The starting design is a 118-residue nanobody, modelled with all three of its CDR loops against a patch of strands and loops on an RND transporter from Burkholderiales (the sequence may cover just one domain).

Target: MGNMESGEMGKMDHGAMGQQSSSMIPGEVKKIQKDTGKITLKHGPMKDLNMPAMTMVFRVKDPAMLSNIKVGDQVNFMAEKANGALVVTAIEVAK

Starting nanobody: QVQLVESGGGLVRPGGSLRLSCAASGSSFRFFNFGWYRQAPGKQRELVARIDFTGDENYADSVKGRFTISRDNAKNAVYLQMNSLKPEDTAVYYCNARDMANPDKEYWGQGTQVTVSS

Predicted starting complex, target first:
């Protein structure tokens, strides 16, 4: 069960989980600041945030998300805005 | 070079209103967060209001309901409408900006004096 991989059913077939499936964004890791939970990404367009391709600093929702990521990695990620900051909610290395 | 220039300060009686403006230049400001801070003599500078790049607003408790922050991205301008002014609002007011692409960099204006006196 666990790890929220199957947590897509917050309220039937909609709700928060739909965001993740439609919002995976390609990016390149430019900087990692593990001690402050930040990652700098040169990312593709982010339509849900009306943001063109650019380089931005993101906070991570869980510092453990950074454990297997290094500068230069190509990634796919999801993000949201919270309290004026951009927050990565999911990230995985792309091949 | 990012520059922020405040205007609109002045002397006003208690209960009066002022509108501060902050003109921003030197960059694209689409993904900047802005704020108004104030500092009275002998006190620490404090946040008054902020507005993020999506337009979400936040206010200090002492000004909530009396002050309104807004932004005009086409003009690169940020405003603070101050209503029901009190002597306690007397301070130098500073515009602040942070580029969310480079959030370690903060930018400040020179300040504009607001004096509320009977």
């Amino acid at each position: 069960m666990g790890n929220m991989e199957s947590g897509e059913m917050g309220k039937m077939d909609h709700g928060a989980m739909g965001q993740q499936s439609s919002s995976m964004i390609p990016g390149e890791v430019k900087k990692i600041q593990k001690d402050t939970g930040k990652i700098t990404l040169k990312h593709g367009p982010m339509k849900d945030l009306n943001m063109p391709a650019m380089t931005m600093v993101f906070r991570v929702k869980d510092p453990a998300m950074l454990s297997n990521i290094k500068v230069g990695d190509q990634v796919n990620f999801m993000a949201e805005k919270a309290n004026g900051a951009l927050v990565v909610t999911a990230i995985e290395v792309a091949k | 070079q990012v520059q922020l220039v405040e205007s609109g300060g002045g002397l006003v009686r208690p209960g009066g209103s002022l509108r501060l403006s902050c003109a921003a230049s030197g960059s694209s400001f689409r993904f900047f967060n802005f704020g108004w801070y104030r500092q009275a003599p002998g006190k620490q500078r404090e946040l008054v209001a902020r507005i993020d790049f999506t337009g979400d607003e936040n206010y200090a408790d002492s000004v909530k309901g009396r002050f309104t922050i807004s932004r005009d991205n086409a003009k690169n301008a940020v405003y603070l409408q101050m209503n029901s002014l009190k002597p306690e609002d007397t301070a130098v007011y500073y515009c602040n900006a942070r580029d969310m692409a480079n959030p370690d960099k903060e930018y400040w204006g020179q300040g504009t004096q607001v004096t509320v006196s009977s």

Residues are numbered sequentially along each chain, not by an antibody scheme. In CDR1, Phe31 rests on target Met51, Pro52 and Met54, while Arg30 and Asn33 hydrogen-bond to the target backbone at Asn50 and Gly84. In CDR2, Asp52, Phe53, Thr54 and Asp56 gather around target Lys81. In CDR3, Pro103 lies against target Val57.

Every structure here, and every gain, loss or tie, is a computational estimate rather than a measurement. Each variant is built on, and compared with, the best design so far, called the working design.

Q: What does F31V + A101L do? Phe31 covers target Met51, Pro52 and Met54, while Ala101 only grazes the target strand from Met54 to Val57.

A: Predicted binding is reduced, and the model finds no reliable pose. Valine may be too short to replace the ring, or leucine may fit the strand poorly.

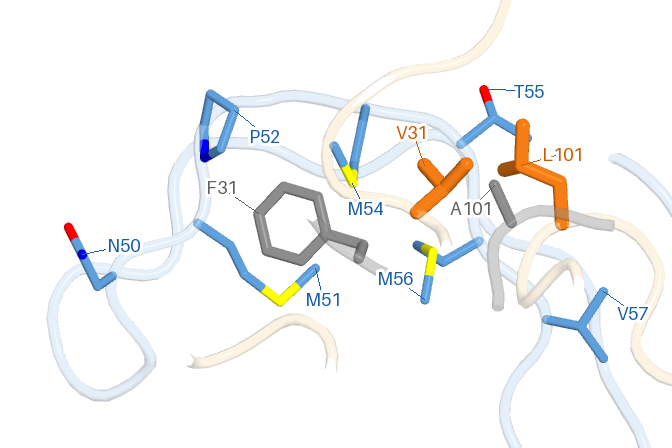
F31V + A101L near target Met51, Pro52 and Met54 to Val57, with old side chains gray, new ones orange and target residues blue. The close-ups each come from a single predicted structure, whose polar contacts are dashed; a bond that most other predictions lack is treated as absent in the text.

Q: What about A101Q alone, at that same lightly touching alanine?

A: Predicted binding is improved, and this becomes the working design. Gln101 packs against target Met54 and Met56 and hydrogen-bonds to the backbone of Thr55. The pose shifts, and Phe31 loses target Pro52. Glutamine probably suits this spot because it offers both length for the methionines and an amide for the strand's backbone.

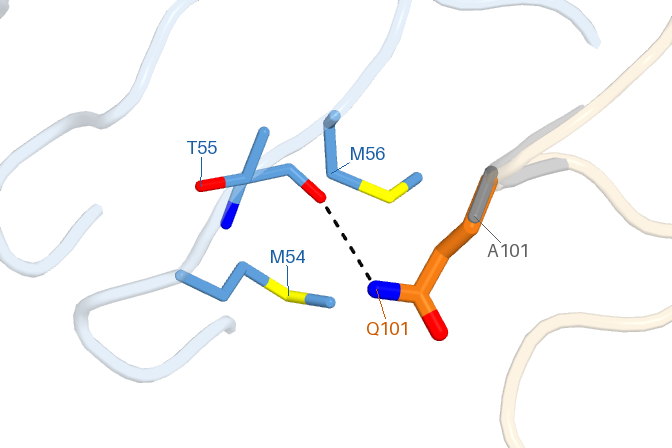
A101Q with target Met54, Thr55 and Met56, the old binder overlaid on the new pose.

Q: How does F31Y + R98V + M100L fare? Phe31 sits on target Met51 and Met54, Arg98 has no steady contact, and Met100 brushes target Met56, Val57, Gly84 and Ala85.

A: It outperforms in silico, and all three mutations are carried forward. Tyr31 keeps both methionines, Leu100 settles on target Met56, and Phe53 packs against target Lys81. Val98 makes no lasting contact. Firmer hydrophobic packing is a plausible reason, though the credit cannot be divided.

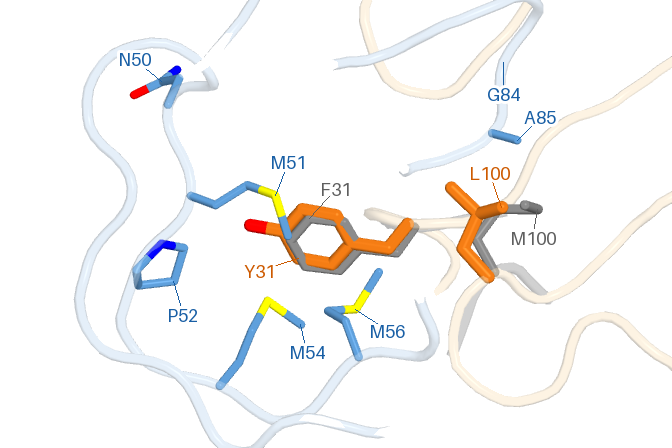
F31Y and M100L near target Met51, Met54, Met56 and Gly84.

Q: What happens with R30M + D52N + P103Q? Arg30 now just skims target Asn50, Asp52 touches target Gly84 and salt-bridges to Lys81, and Pro103 rests on target Val57.

A: The calculation strongly disfavors it and yields no dependable pose. Asparagine lacks the charge for a salt bridge, and losing proline may loosen CDR3.

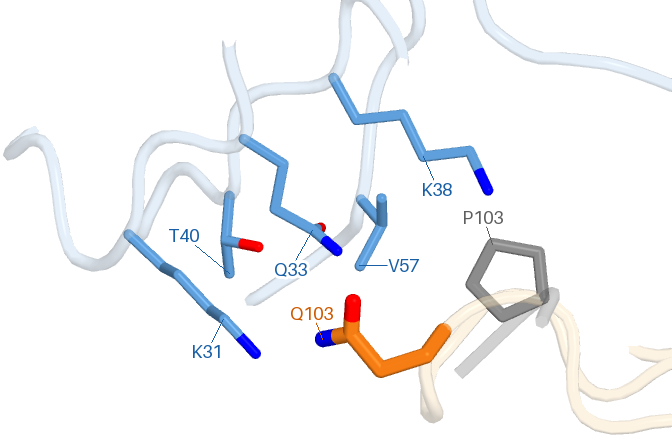
P103Q near target Lys38 and Val57, overlaid on the earlier pose.

Q: And T54I + Q101L? Thr54 packs against and hydrogen-bonds to target Lys81, while Gln101 holds target Met54, Thr55 and Met56.

A: Predicted binding is greatly reduced, with no convincing placement. Neither new side chain can hydrogen-bond, so the variant probably gives up two polar anchors at once.

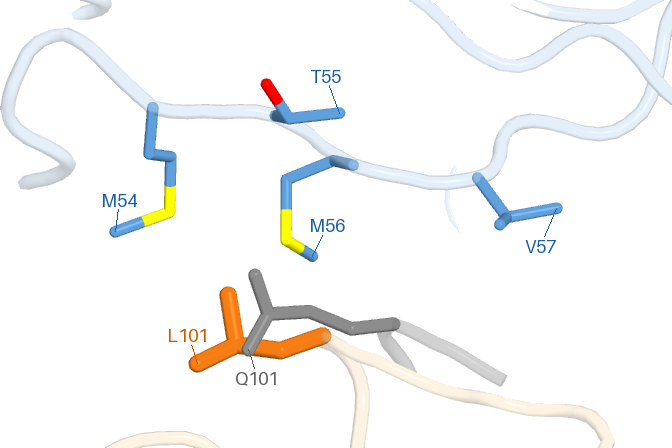
Q101L beside target Met54 to Val57.

Q: What comes of D56Y + Q101M? Asp56 salt-bridges to target Lys81, and Gln101 lies along target Met54 to Met56.

A: The pair is predicted to impair binding severely. Tyr56 hardly reaches the lysine, and Met101 keeps only target Met54. The lost salt bridge and the lost hydrogen bond could both contribute.

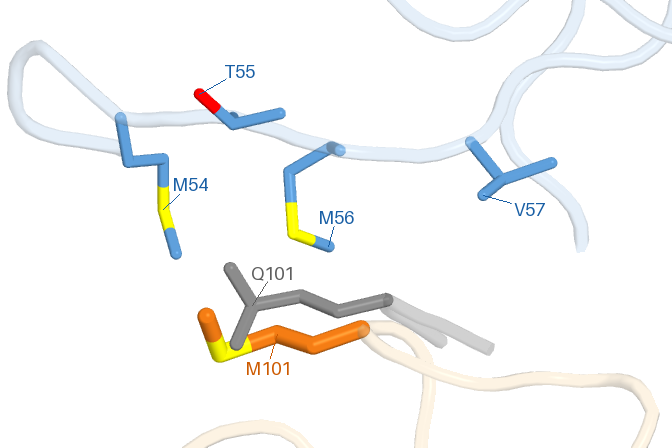
Q101M beside target Met54 to Val57.

Q: How about T54Y + D104P? Thr54 hydrogen-bonds to target Lys81, and Asp104 in the working design salt-bridges to target Lys38.

A: This variant underperforms badly in silico, and its pose is uncertain. Tyrosine may crowd the space around Lys81, while proline removes a charge and restricts the loop's backbone.

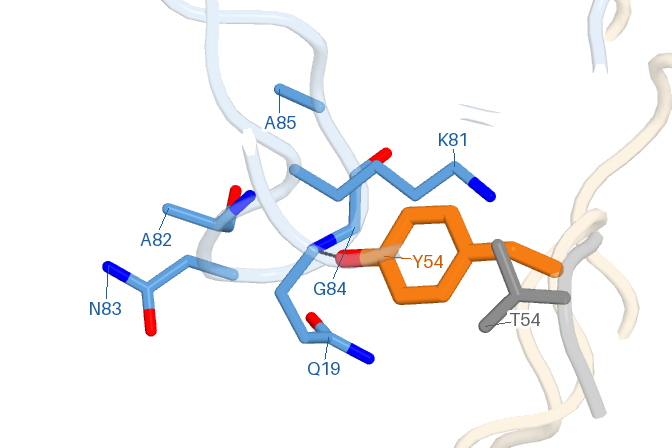
T54Y near target Lys81 to Ala85.

Q: What does D52F do alone? Asp52 fits against target Lys81 and Gly84 and pairs with the lysine's charge.

A: Predicted binding is sharply reduced, and no trustworthy pose emerges. Here one mutation is enough, which suggests that the site needs a small, negatively charged side chain rather than a bulky ring.

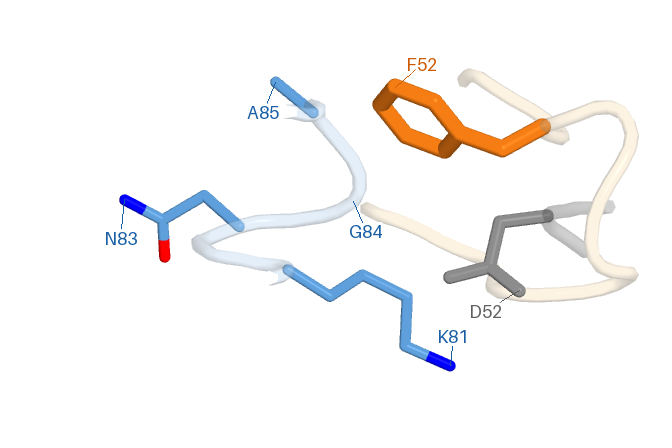
D52F near target Lys81, Asn83, Gly84 and Ala85.

Q: What is the effect of E57T + V98Q, where neither old residue has a steady target contact?

A: Predicted binding is essentially unchanged, so the working design stays. The new residues also remain clear of the target, which likely explains the tolerance.

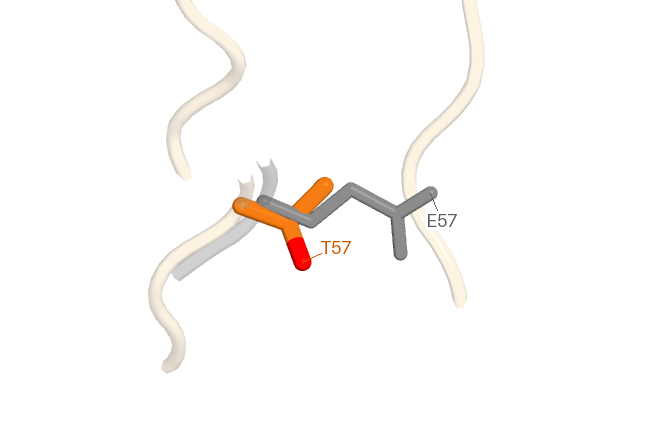
E57T, with no target residue close enough to draw.

Q: Where does Y31W + F53V + D56T lead? Tyr31 lies on target Met51 and Met54, Phe53 on target Met51, Lys81 and Leu86, and Asp56 pairs with Lys81.

A: It is heavily disfavored by the calculation, which cannot place it with confidence. Enlarging one ring, removing another and dropping a salt bridge could each be responsible.

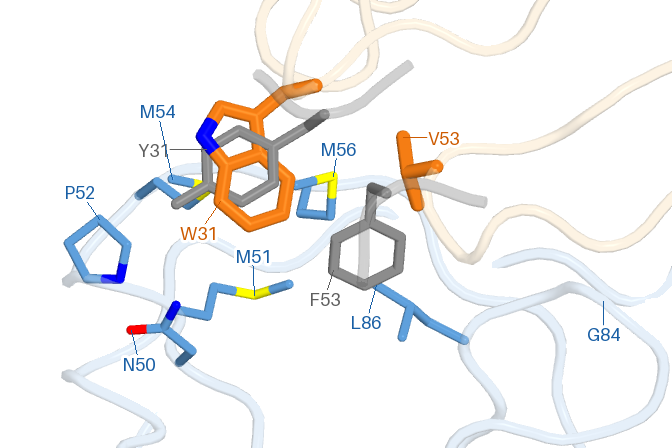
Y31W and F53V near target Met51, Met54 and Leu86.

Q: What about Y31I + N33Q + P103V? Tyr31 covers target Met51 and Met54, Asn33 bonds to the backbone of target Gly84, and Pro103 meets target Val57.

A: Predicted binding is much reduced, and the pose is unresolved. The substitutions look mild, but isoleucine lacks a flat face, glutamine may overshoot the hydrogen bond, and valine is less rigid than proline.

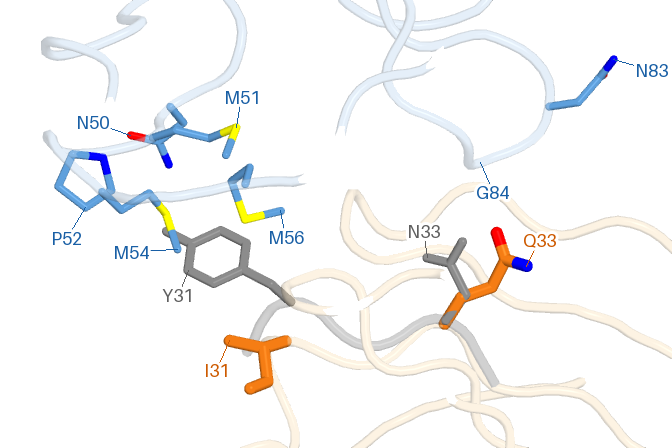
Y31I and N33Q near target Met51, Met54 and Gly84, overlaid on the earlier pose.

Q: How does Q101Y compare? Gln101 packs on target Met54 and Met56 and bonds to the Thr55 backbone.

A: It underperforms in silico. Tyr101 lies against target Thr55 and Met56, and Tyr31 picks up Met56, but the hydrogen bond and this position's Met54 contact are gone. Packing alone apparently does not replace what the amide provides.

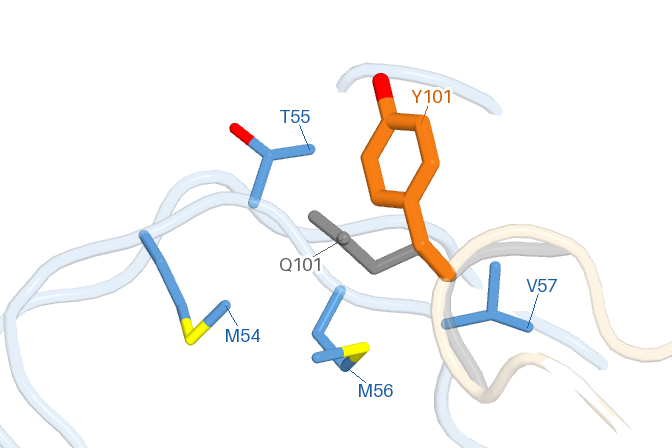
Q101Y beside target Met54 to Val57.

Q: What follows from Y31D + D56Y + D104E? Tyr31 sits on target Met51 and Met54, while Asp56 and Asp104 pair with target Lys81 and Lys38, respectively.

A: The set is predicted to impair binding greatly, leaving no credible pose. A charge beside the methionines and a missing partner for Lys81 are both plausible causes. Glu104 retains its charge, but its own effect is hidden.

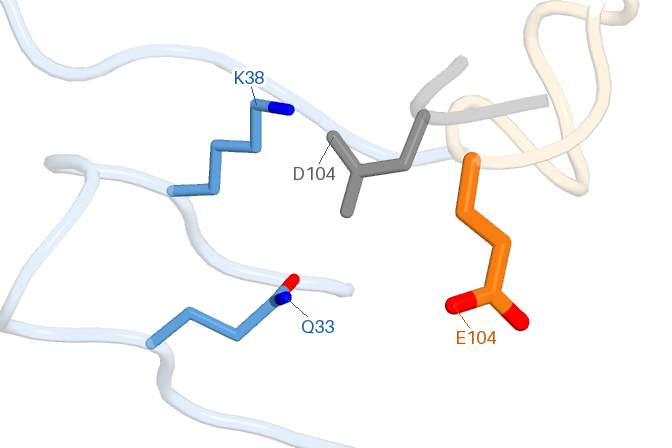
D104E near target Gln33 and Lys38, overlaid on the earlier pose.

Q: And R30H + Y31H + D104E? Arg30 grazes target Asn50, Tyr31 rests on target Met51 and Met54, and Asp104 pairs with target Lys38.

A: The calculation disfavors it by a wide margin and settles on no pose. Histidine may be too polar for the methionine patch, although D104E, shared with the previous variant, could also be at fault.

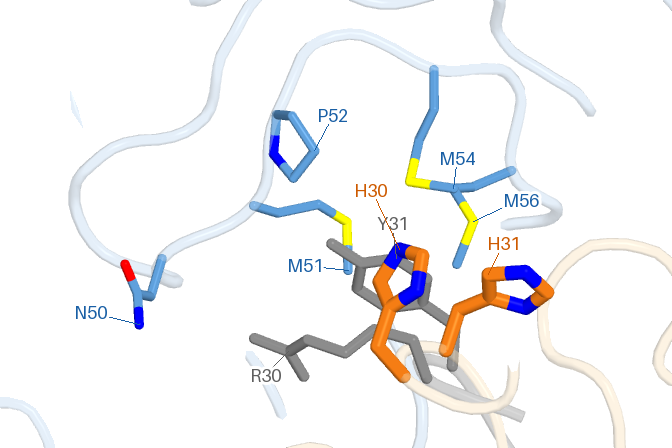
Y31H and R30H near target Asn50, Met51, Pro52 and Met54.

Q: What does N102D + E106D bring? Asn102 lightly brushes target Val57, and Glu106 has no steady contact.

A: The pair is predicted to improve binding and joins the working design. Neither aspartate holds a target residue, so the contacts do not explain the gain. Loop shape or added negative charge near a lysine-bearing surface might matter.

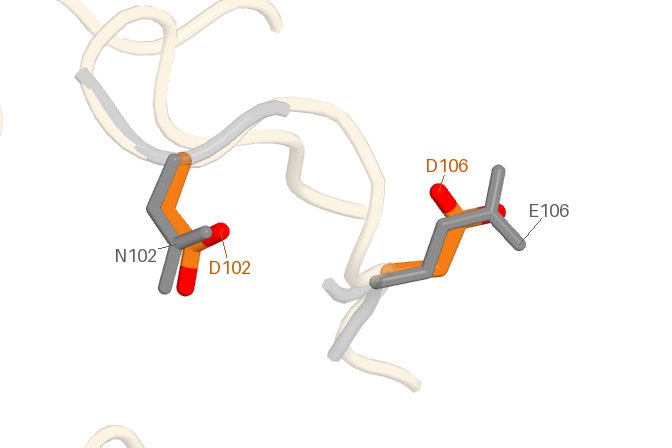
N102D + E106D, with no target residue close enough to draw.

Q: What does E57T do by itself, given that Glu57 has no regular partner on the target?

A: Predicted binding is about the same, and the mutation is not kept. Thr57 stays off the target, while Asn33 gains some packing on target Gly84. The position again seems permissive.

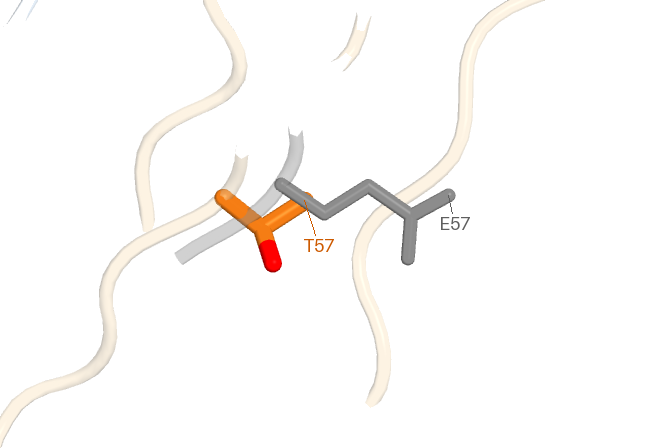
E57T, with no target residue in drawing range.

Q: How does L100A fare? Leu100 packs against target Met56.

A: Predicted binding is reduced substantially. Ala100 only skims target Met56 and Val57, and Phe53 loses its packing on target Lys81. Leucine's bulk probably fills space here and helps seat the rest of the interface.

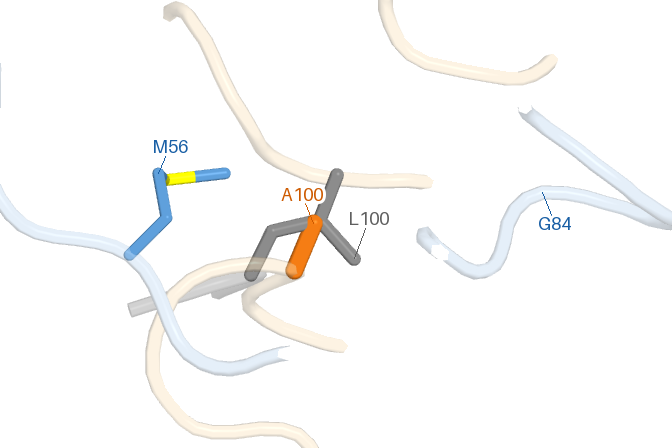
L100A near target Met56 and Gly84.

Q: What about D56E + L100P? Asp56 salt-bridges to target Lys81, and Leu100 rests on target Met56.

A: It falls far behind in silico, with no reliable pose. Proline removes leucine's reach and may distort CDR3, so the longer acid at position 56 cannot be judged separately.

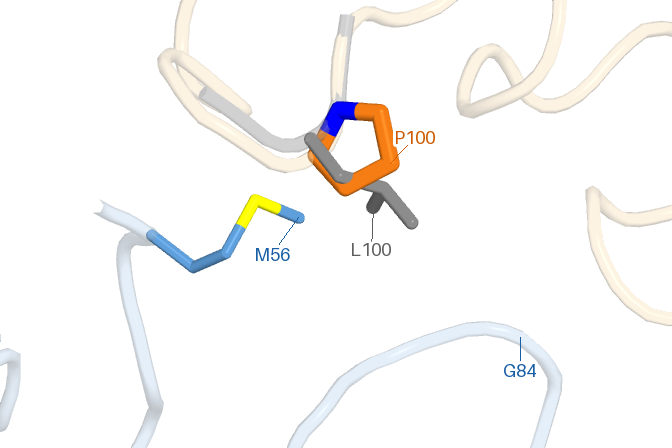
L100P near target Met56 and Gly84, overlaid on the earlier pose.

Q: What happens with Y31I + F53L + L100S? Tyr31 spans target Met51, Met54 and Met56, Phe53 meets target Met51, Lys81 and Leu86, and Leu100 touches Met56.

A: The calculation disfavors it, and the nanobody adopts a different pose. Ile31 has no steady contact, Leu53 moves to target Thr55, and Ser100 forms a backbone-to-backbone hydrogen bond with target Val57. Shrinking three side chains probably removes the packing that held the earlier arrangement.

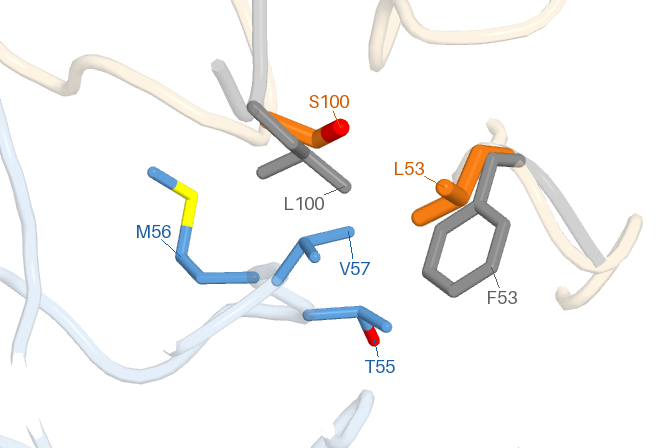
F53L and L100S near target Thr55, Met56 and Val57, the old binder overlaid on the new pose.

The best design overall carries F31Y + R98V + M100L + A101Q + N102D + E106D. Its predicted binding is greatly improved over the start, and its modelled interface is moderately confident.

Final nanobody: QVQLVESGGGLVRPGGSLRLSCAASGSSFRYFNFGWYRQAPGKQRELVARIDFTGDENYADSVKGRFTISRDNAKNAVYLQMNSLKPEDTAVYYCNAVDLQDPDKDYWGQGTQVTVSS

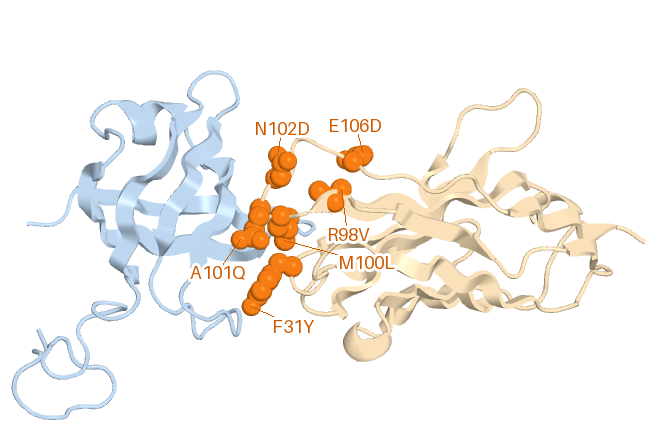
The final complex, with the target pale blue, the binder pale orange and side chains that differ from the start as orange spheres.

For this target, the predictions favor hydrophobic cover for Met51, Met54 and Met56, supplied by aromatic rings at binder positions 31 and 53 and leucine at 100. They also favor polar groups that reach the target backbone: Gln101 to Thr55 and Asn33 to Gly84. Target Lys81 is met by the binder's Asp52, Thr54 and Asp56, target Lys38 by Asp104, and target Val57 by Pro103. Aspartates at binder positions 102 and 106 are favored as a pair for unclear reasons, while 57 and 98 appear tolerant.

The clearest things to avoid, each disfavored as a single mutation, are a bulky ring in place of Asp52, trimming Leu100 to alanine, and trading the amide of Gln101 for tyrosine. Disturbing the other contact residues is disfavored only in combinations, so their individual importance is less certain.